Student: The target is a KOW domain-containing protein from a marine sediment metagenome.

Target sequence: MLEIAPASEFKLRPGMLVLGKVNHTQVPGKISRITRGEVVVDFSGTGYGFTKAMRRRNLQVVLTRKARII

Starting binder: SRILREGLQHLDEVIASLEKNGYGSKKNRLYQAVKAVRRDLKRGKISIGEAWKRLSFAYIEFEDQINAEVKAVMRKAINWLHIKAKQLANQ

In silico complex, binder last:
Amino acid sequence: MLEIAPASEFKLRPGMLVLGKVNHTQVPGKISRITRGEVVVDFSGTGYGFTKAMRRRNLQVVLTRKARII
Amino acid sequence: SRILREGLQHLDEVIASLEKNGYGSKKNRLYQAVKAVRRDLKRGKISIGEAWKRLSFAYIEFEDQINAEVKAVMRKAINWLHIKAKQLANQ
Repeated sequence: MLEIAPASEFKLRPGMLVLGKVNHTQVPGKISRITRGEVVVDFSGTGYGFTKAMRRRNLQVVLTRKARII
Repeated sequence: SRILREGLQHLDEVIASLEKNGYGSKKNRLYQAVKAVRRDLKRGKISIGEAWKRLSFAYIEFEDQINAEVKAVMRKAINWLHIKAKQLANQ
């Protein structure tokens, strides 16, 4: 099962896995880069095939088992 | 159910593609992640929508480490799971 938390609870970095709210759908993506007011998320490979600049409020960070302690 | 069987068939195609292309090692993390998704979906521990998200994240993490053939098979499975998850959510 996926563990998620609001992006506002994290210091966001490129490479972090996120769910982004796009047209009422939570879409898997990866943070590409961080700008002053927005987070650029890459949704490639999920059927959307694009990147999108998004506000933090529309993102949830995915907490992966691998990231905890191998 | 028919949707469950079709979902498992798509995941089996991904697993077979990984094996055919040399990624079918017990130590290969993508291979083990896809097998875990299949196992959990078959056992009813996760929904089609959860399988879509987990397979998508596995693809996103490992796409730079697999060849174009495996990428295409994985994207096909991801797209199928996505479409079915949306259909089920609208019922």

All structures and outcomes here come from computation, and none has been measured in an experiment.

What happens when the binder gets S56->L and F57->I together?

Tutor: The modelled interaction gets much weaker. Both positions are in binder helix 3, where S56 sits against target P28 and T46, and F57 covers target L2, L17, V18, L19, P28 and V62. The variant has no reliable placement on the target. Crowding at 56 or a poor fit at 57 could be responsible, and this pair cannot separate them.

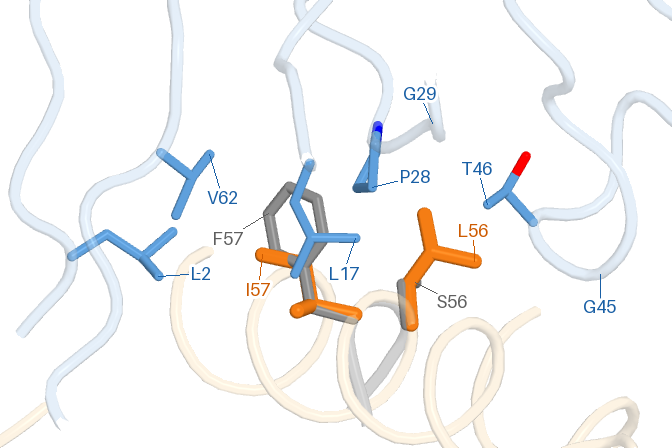
S56->L and F57->I laid onto the earlier design's pose near target L2, P28, T46 and V62, with old side chains gray, new ones orange and target residues blue. The close-ups each come from a single predicted structure, whose polar contacts are dashed; some don't hold up in repeat predictions, and the text doesn't count them.

Student: What about R29->A, in binder helix 2?

Tutor: Predicted binding is essentially unchanged. Neither arginine nor alanine keeps a steady contact with the target here. Binder I60 picks up target L17, to no evident benefit, and the starting sequence remains the working design.

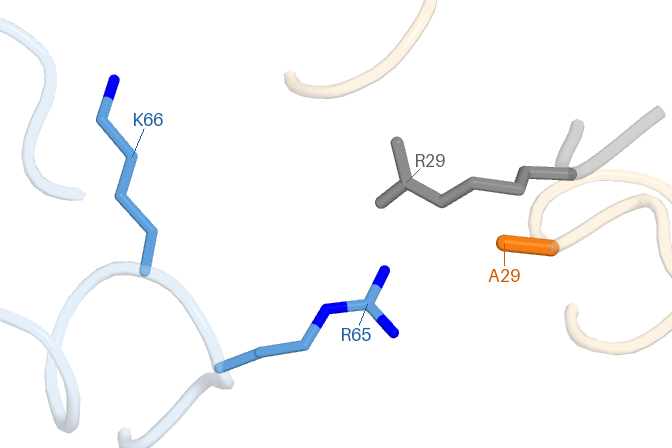
R29->A, with target R65 and K66.

Student: And A33->K, in the same helix?

Tutor: The modelled interface holds level. The longer, charged side chain finds no lasting partner, just as alanine had none. Binder W52 gains a contact with target T25, but the mutation is not kept.

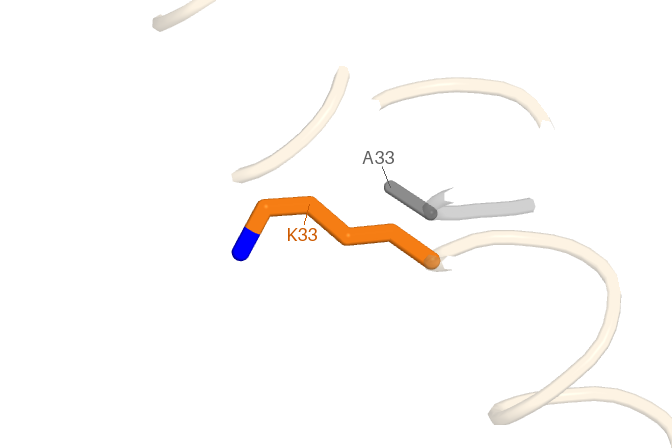
A33->K, with no target residue close enough to be drawn.

Student: What does S56->I do on its own?

Tutor: It is predicted to impair binding severely. Serine fits against target P28 and T46, whereas with isoleucine the binder has no dependable pose. I infer that the space is too tight for a bulky, branched side chain, which would also fit the variant with leucine there.

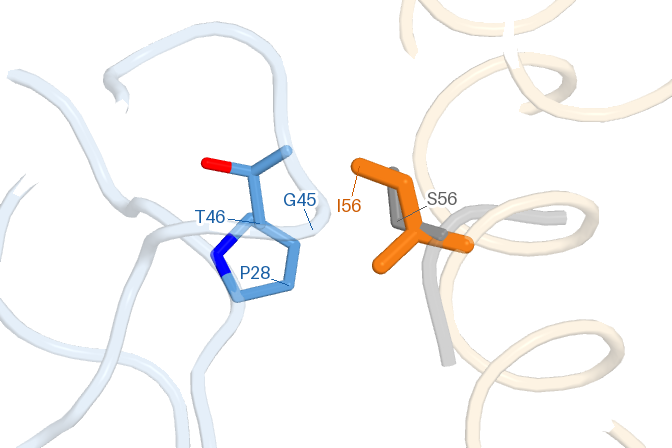
S56->I, with target P28, G45 and T46.

Student: How does the binder fare with R29->D and F57->Y?

Tutor: The modelled interface deteriorates sharply, leaving the binding position uncertain. Binder R29 has no steady contact to lose, so suspicion falls on tyrosine, which would bring a polar hydroxyl among target L2, L17, L19 and V62. Neither mutation is tested alone, though, so that remains an inference.

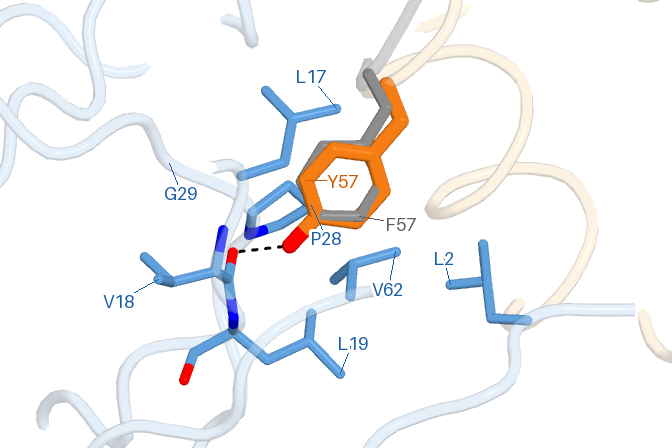
F57->Y, with target L2, L17, L19, P28 and V62.

Student: What comes of I60->S, in binder helix 3?

Tutor: The modelled interaction gets far weaker, and no convincing complex emerges. Isoleucine lies across target P28, G29, K30 and T46. Glycine has no side chain, so it leaves a surface that a larger nonpolar group can cover. Serine is probably too small and polar for that job.

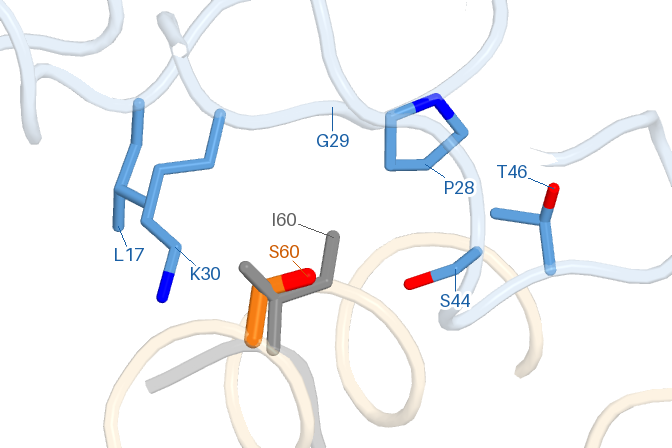
I60->S, with target P28, G29, K30 and T46.

Student: And reversing a charge in that helix, with K53->E?

Tutor: That is predicted to impair binding heavily. Lysine rests against target L2, L19 and P28, presumably using its long hydrocarbon stem, and the glutamate variant cannot be placed with confidence. A shorter side chain may bring its negative charge too close to this nonpolar patch.

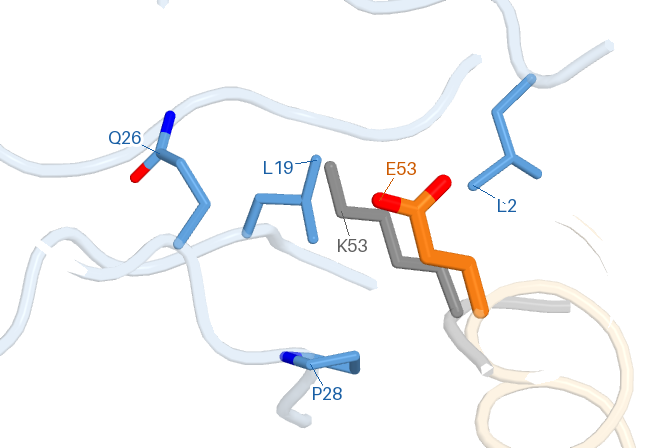
K53->E, with target L2, L19, Q26 and P28.

Student: Suppose the binder takes F57->L with Y59->D.

Tutor: The modelled interaction stays about as strong. Leucine keeps target L2, P28 and V62 but gives up L17, V18 and L19. Binder I60 and E61 now reach L17, while binder K53 leaves L19. Aspartate loses the contact that tyrosine makes with target G45. The mutations could each be neutral or could cancel, and the working design is still the starting one.

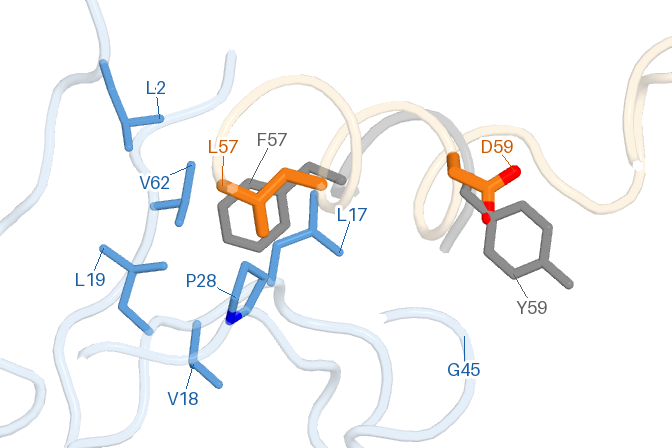
F57->L and Y59->D, with target L2, L17, P28, G45 and V62.

Student: What about K26->P, in a binder loop?

Tutor: It makes no appreciable difference to predicted binding. Proline restricts the backbone, but neither residue engages the target steadily. Binder W52 again picks up target T25 without a payoff, and lysine stays.

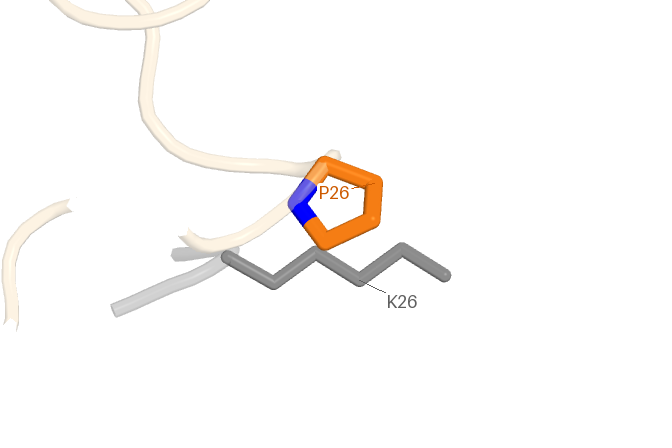
K26->P, with no target residue near enough to show.

Student: And F57->L by itself?

Tutor: The modelled interface improves, and this becomes the working design. Leucine holds target L2, P28 and V62, dropping phenylalanine's contacts with L17, V18 and L19. Binder E61 gains L17, while binder K53 loses L2 and L19. The smaller side chain may let the helix settle more comfortably. The comparison also suggests that Y59->D cancelled this benefit in the earlier pair.

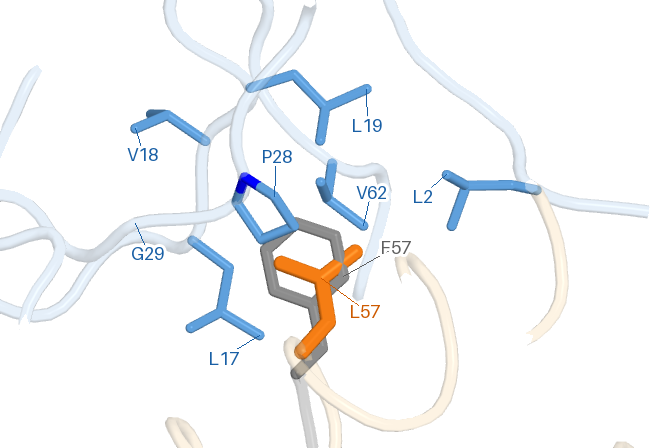
F57->L, with target L2, L17, V18, L19, P28 and V62.

Student: What follows from adding H82->F and K86->R, in binder helix 4?

Tutor: Together they are predicted to improve binding, and both join the working design. Histidine contacts target Y48, while phenylalanine covers G47 too. Arginine only grazes Y48, where lysine had no steady contact. Elsewhere, binder W52 gains target T46 as binder I60 loses it, and binder K53 forms a hydrogen bond to target Q26. A nonpolar ring plausibly suits the glycine and tyrosine surface, but the credit belongs to the pair.

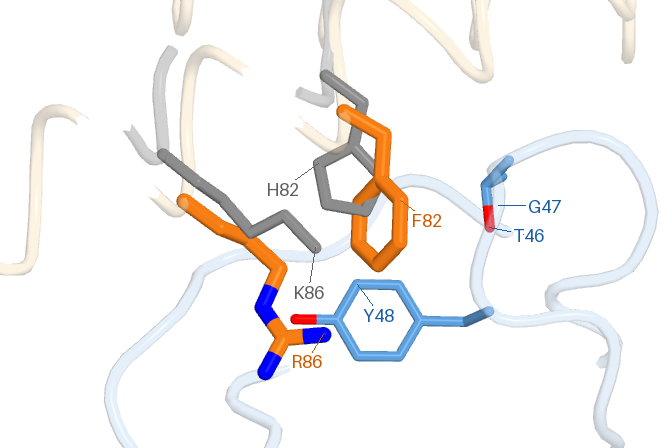
H82->F and K86->R, with target T46, G47 and Y48.

Student: How about Y59->F together with I78->A?

Tutor: The modelled interaction gets weaker, so neither is kept. Phenylalanine only brushes target G45, which tyrosine rests against. Alanine, in helix 4, no longer reaches target T46 as isoleucine does, and binder W52 loses T46 as well. Binder R54 gains target L2 and binder E63 forms a salt bridge with target K30, but these do not compensate. Thinner coverage of the target's G45 and T46 loop is a likely cause, with either mutation possibly contributing.

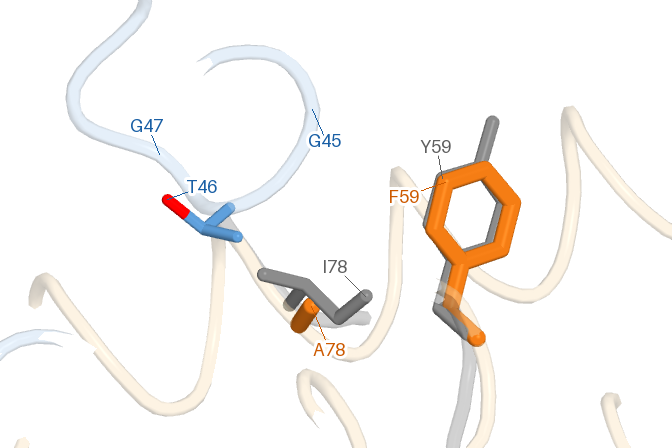
Y59->F and I78->A, with target G45, T46 and G47.

Student: What if L57->F restores the original ring in this working design?

Tutor: The modelled interface deteriorates markedly. Phenylalanine regains target L17, V18 and L19 alongside L2, P28 and V62. However, binder K53 loses its hydrogen bond to target Q26, binder R54 leaves target M1, and binder I60 trades target L17 for T46. The ring seems to reach more of the target at the expense of its neighbours' fit. Leucine stays.

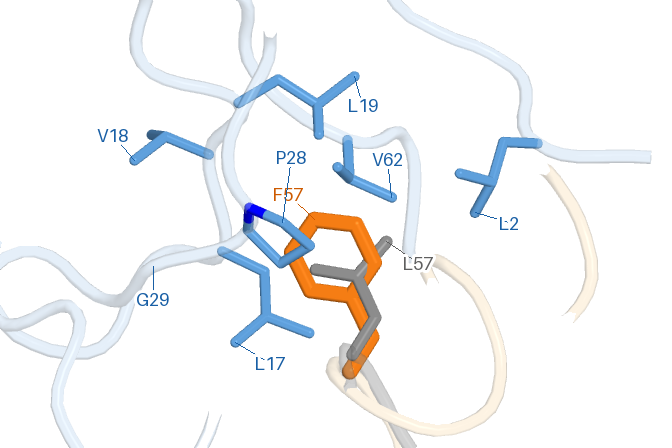
L57->F, with target L2, L17, V18, L19, P28 and V62.

Student: What is the result of E50->R with I60->S?

Tutor: The modelled interaction gets much weaker, with no trustworthy pose. Binder E50, in helix 3, has only a glancing contact with target L2. Binder I60 covers target L17, P28, G29 and K30, with a backbone hydrogen bond to K30. Since I60->S alone was so damaging earlier, it could account for this, and the effect of E50->R remains unknown.

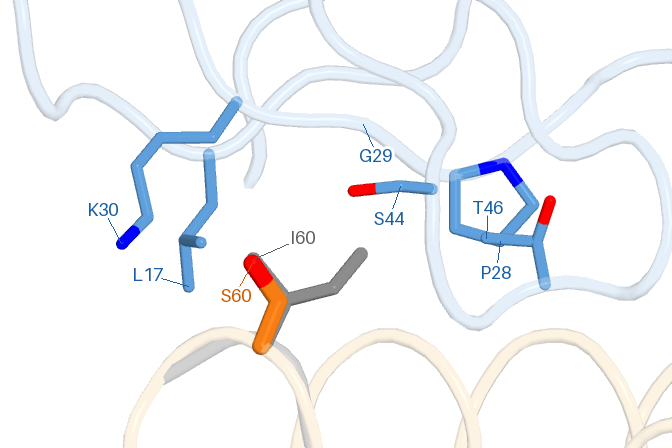
I60->S laid onto the earlier design's pose, with target L17, P28, G29 and K30.

Student: And E63->R, in the binder loop after helix 3?

Tutor: This mutation is predicted to improve binding, and it enters the working design. Glutamate has no steady partner, whereas arginine makes a salt bridge with target D42 and a hydrogen bond to the backbone of target S44. Its long reach and positively charged tip, which can donate several hydrogen bonds, seem well matched to this polar edge of the site.

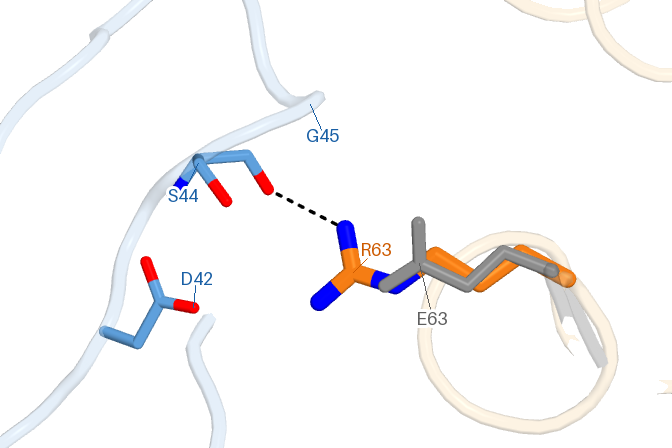
E63->R, with target D42, S44 and G45.

Student: What does K53->I do?

Tutor: The modelled interface is about as good as before, so the working design keeps lysine. That lysine lies against target Q26 and P28, and isoleucine retains only P28. A positive charge therefore looks dispensable here. Given the earlier glutamate result, what may matter is offering nonpolar surface to P28 and avoiding negative charge.

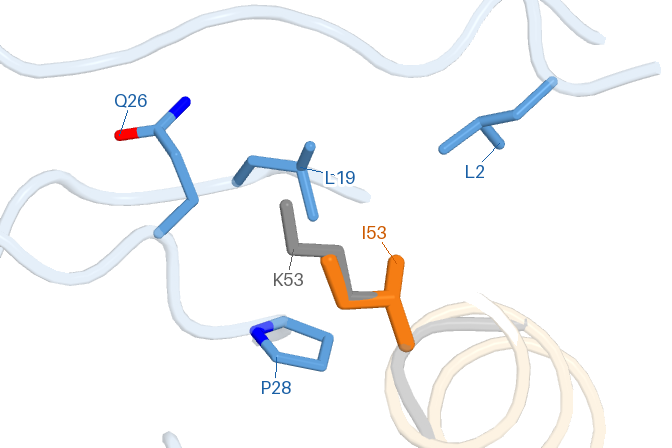
K53->I, with target L2, L19, Q26 and P28.

Student: And if E13->D accompanies K53->I?

Tutor: Again, predicted binding hardly moves. Binder position 13, in helix 1, has no steady target contact with either acidic residue. Isoleucine once more keeps target P28 and loses Q26. Neither mutation is carried forward.

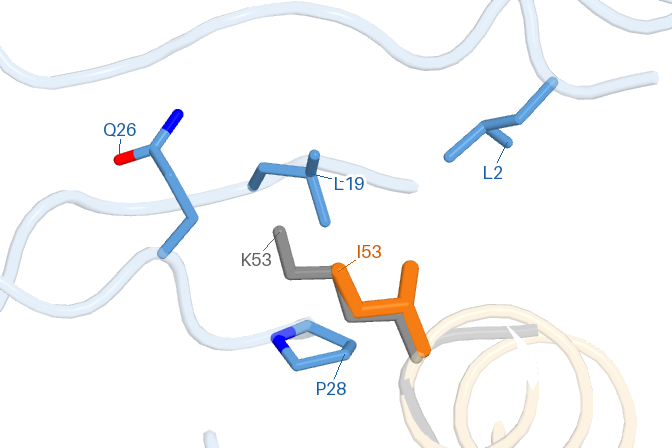
K53->I in the variant that also carries E13->D, with target Q26 and P28.

Student: What about R29->E?

Tutor: The modelled interaction is effectively the same, and arginine is retained. In this working design it just skims target T64, while glutamate makes no steady contact. Together with the alanine result, this suggests that binder position 29 contributes little to the interface.

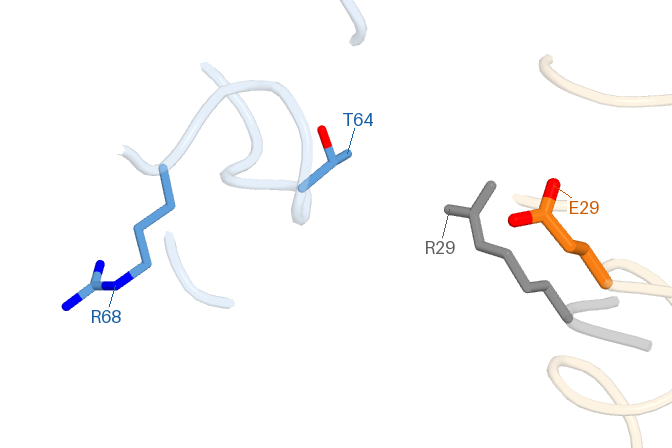
R29->E, with target T64 and R68.

Student: Which design comes out best overall?

Tutor: The one carrying F57->L, E63->R, H82->F and K86->R. Its modelled interaction is far stronger than the starting binder's, and its interface is predicted with confidence.

Final binder: SRILREGLQHLDEVIASLEKNGYGSKKNRLYQAVKAVRRDLKRGKISIGEAWKRLSLAYIEFRDQINAEVKAVMRKAINWLFIKARQLANQ

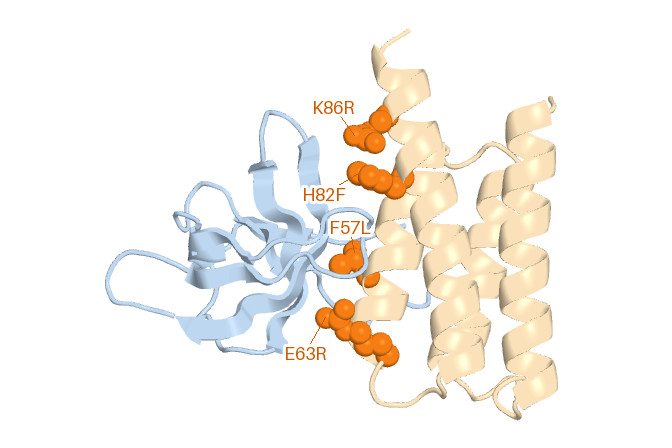
The whole final complex, with the target pale blue, the binder pale orange and side chains that differ from the start as orange spheres.

Student: So what does this target want from a binder?

Tutor: The predictions favor a closely fitted, mostly nonpolar helix face over target P28, formed by binder W52, K53, S56, L57 and I60. They favor small serine at 56, leucine over phenylalanine at 57 against target L2 and V62, and a substantial nonpolar side chain at 60 across target L17, G29 and K30. Lysine or isoleucine serves at 53.

They also favor covering the target loop from G45 to Y48 with binder W52, Y59, I78 and F82. Tryptophan adds a hydrogen bond to the backbone of target T46, though it is never varied, and the evidence for the others comes from paired mutations, with F82 arriving alongside R86. At the polar edge, arginine at binder 63 is favored, meeting target D42 and the S44 backbone.

The changes to avoid, by these predictions, are bulk at binder 56, serine at 60, glutamate at 53, and probably tyrosine at 57 or aspartate at 59. Binder positions 13, 26, 29 and 33 show little to gain from the mutations tried.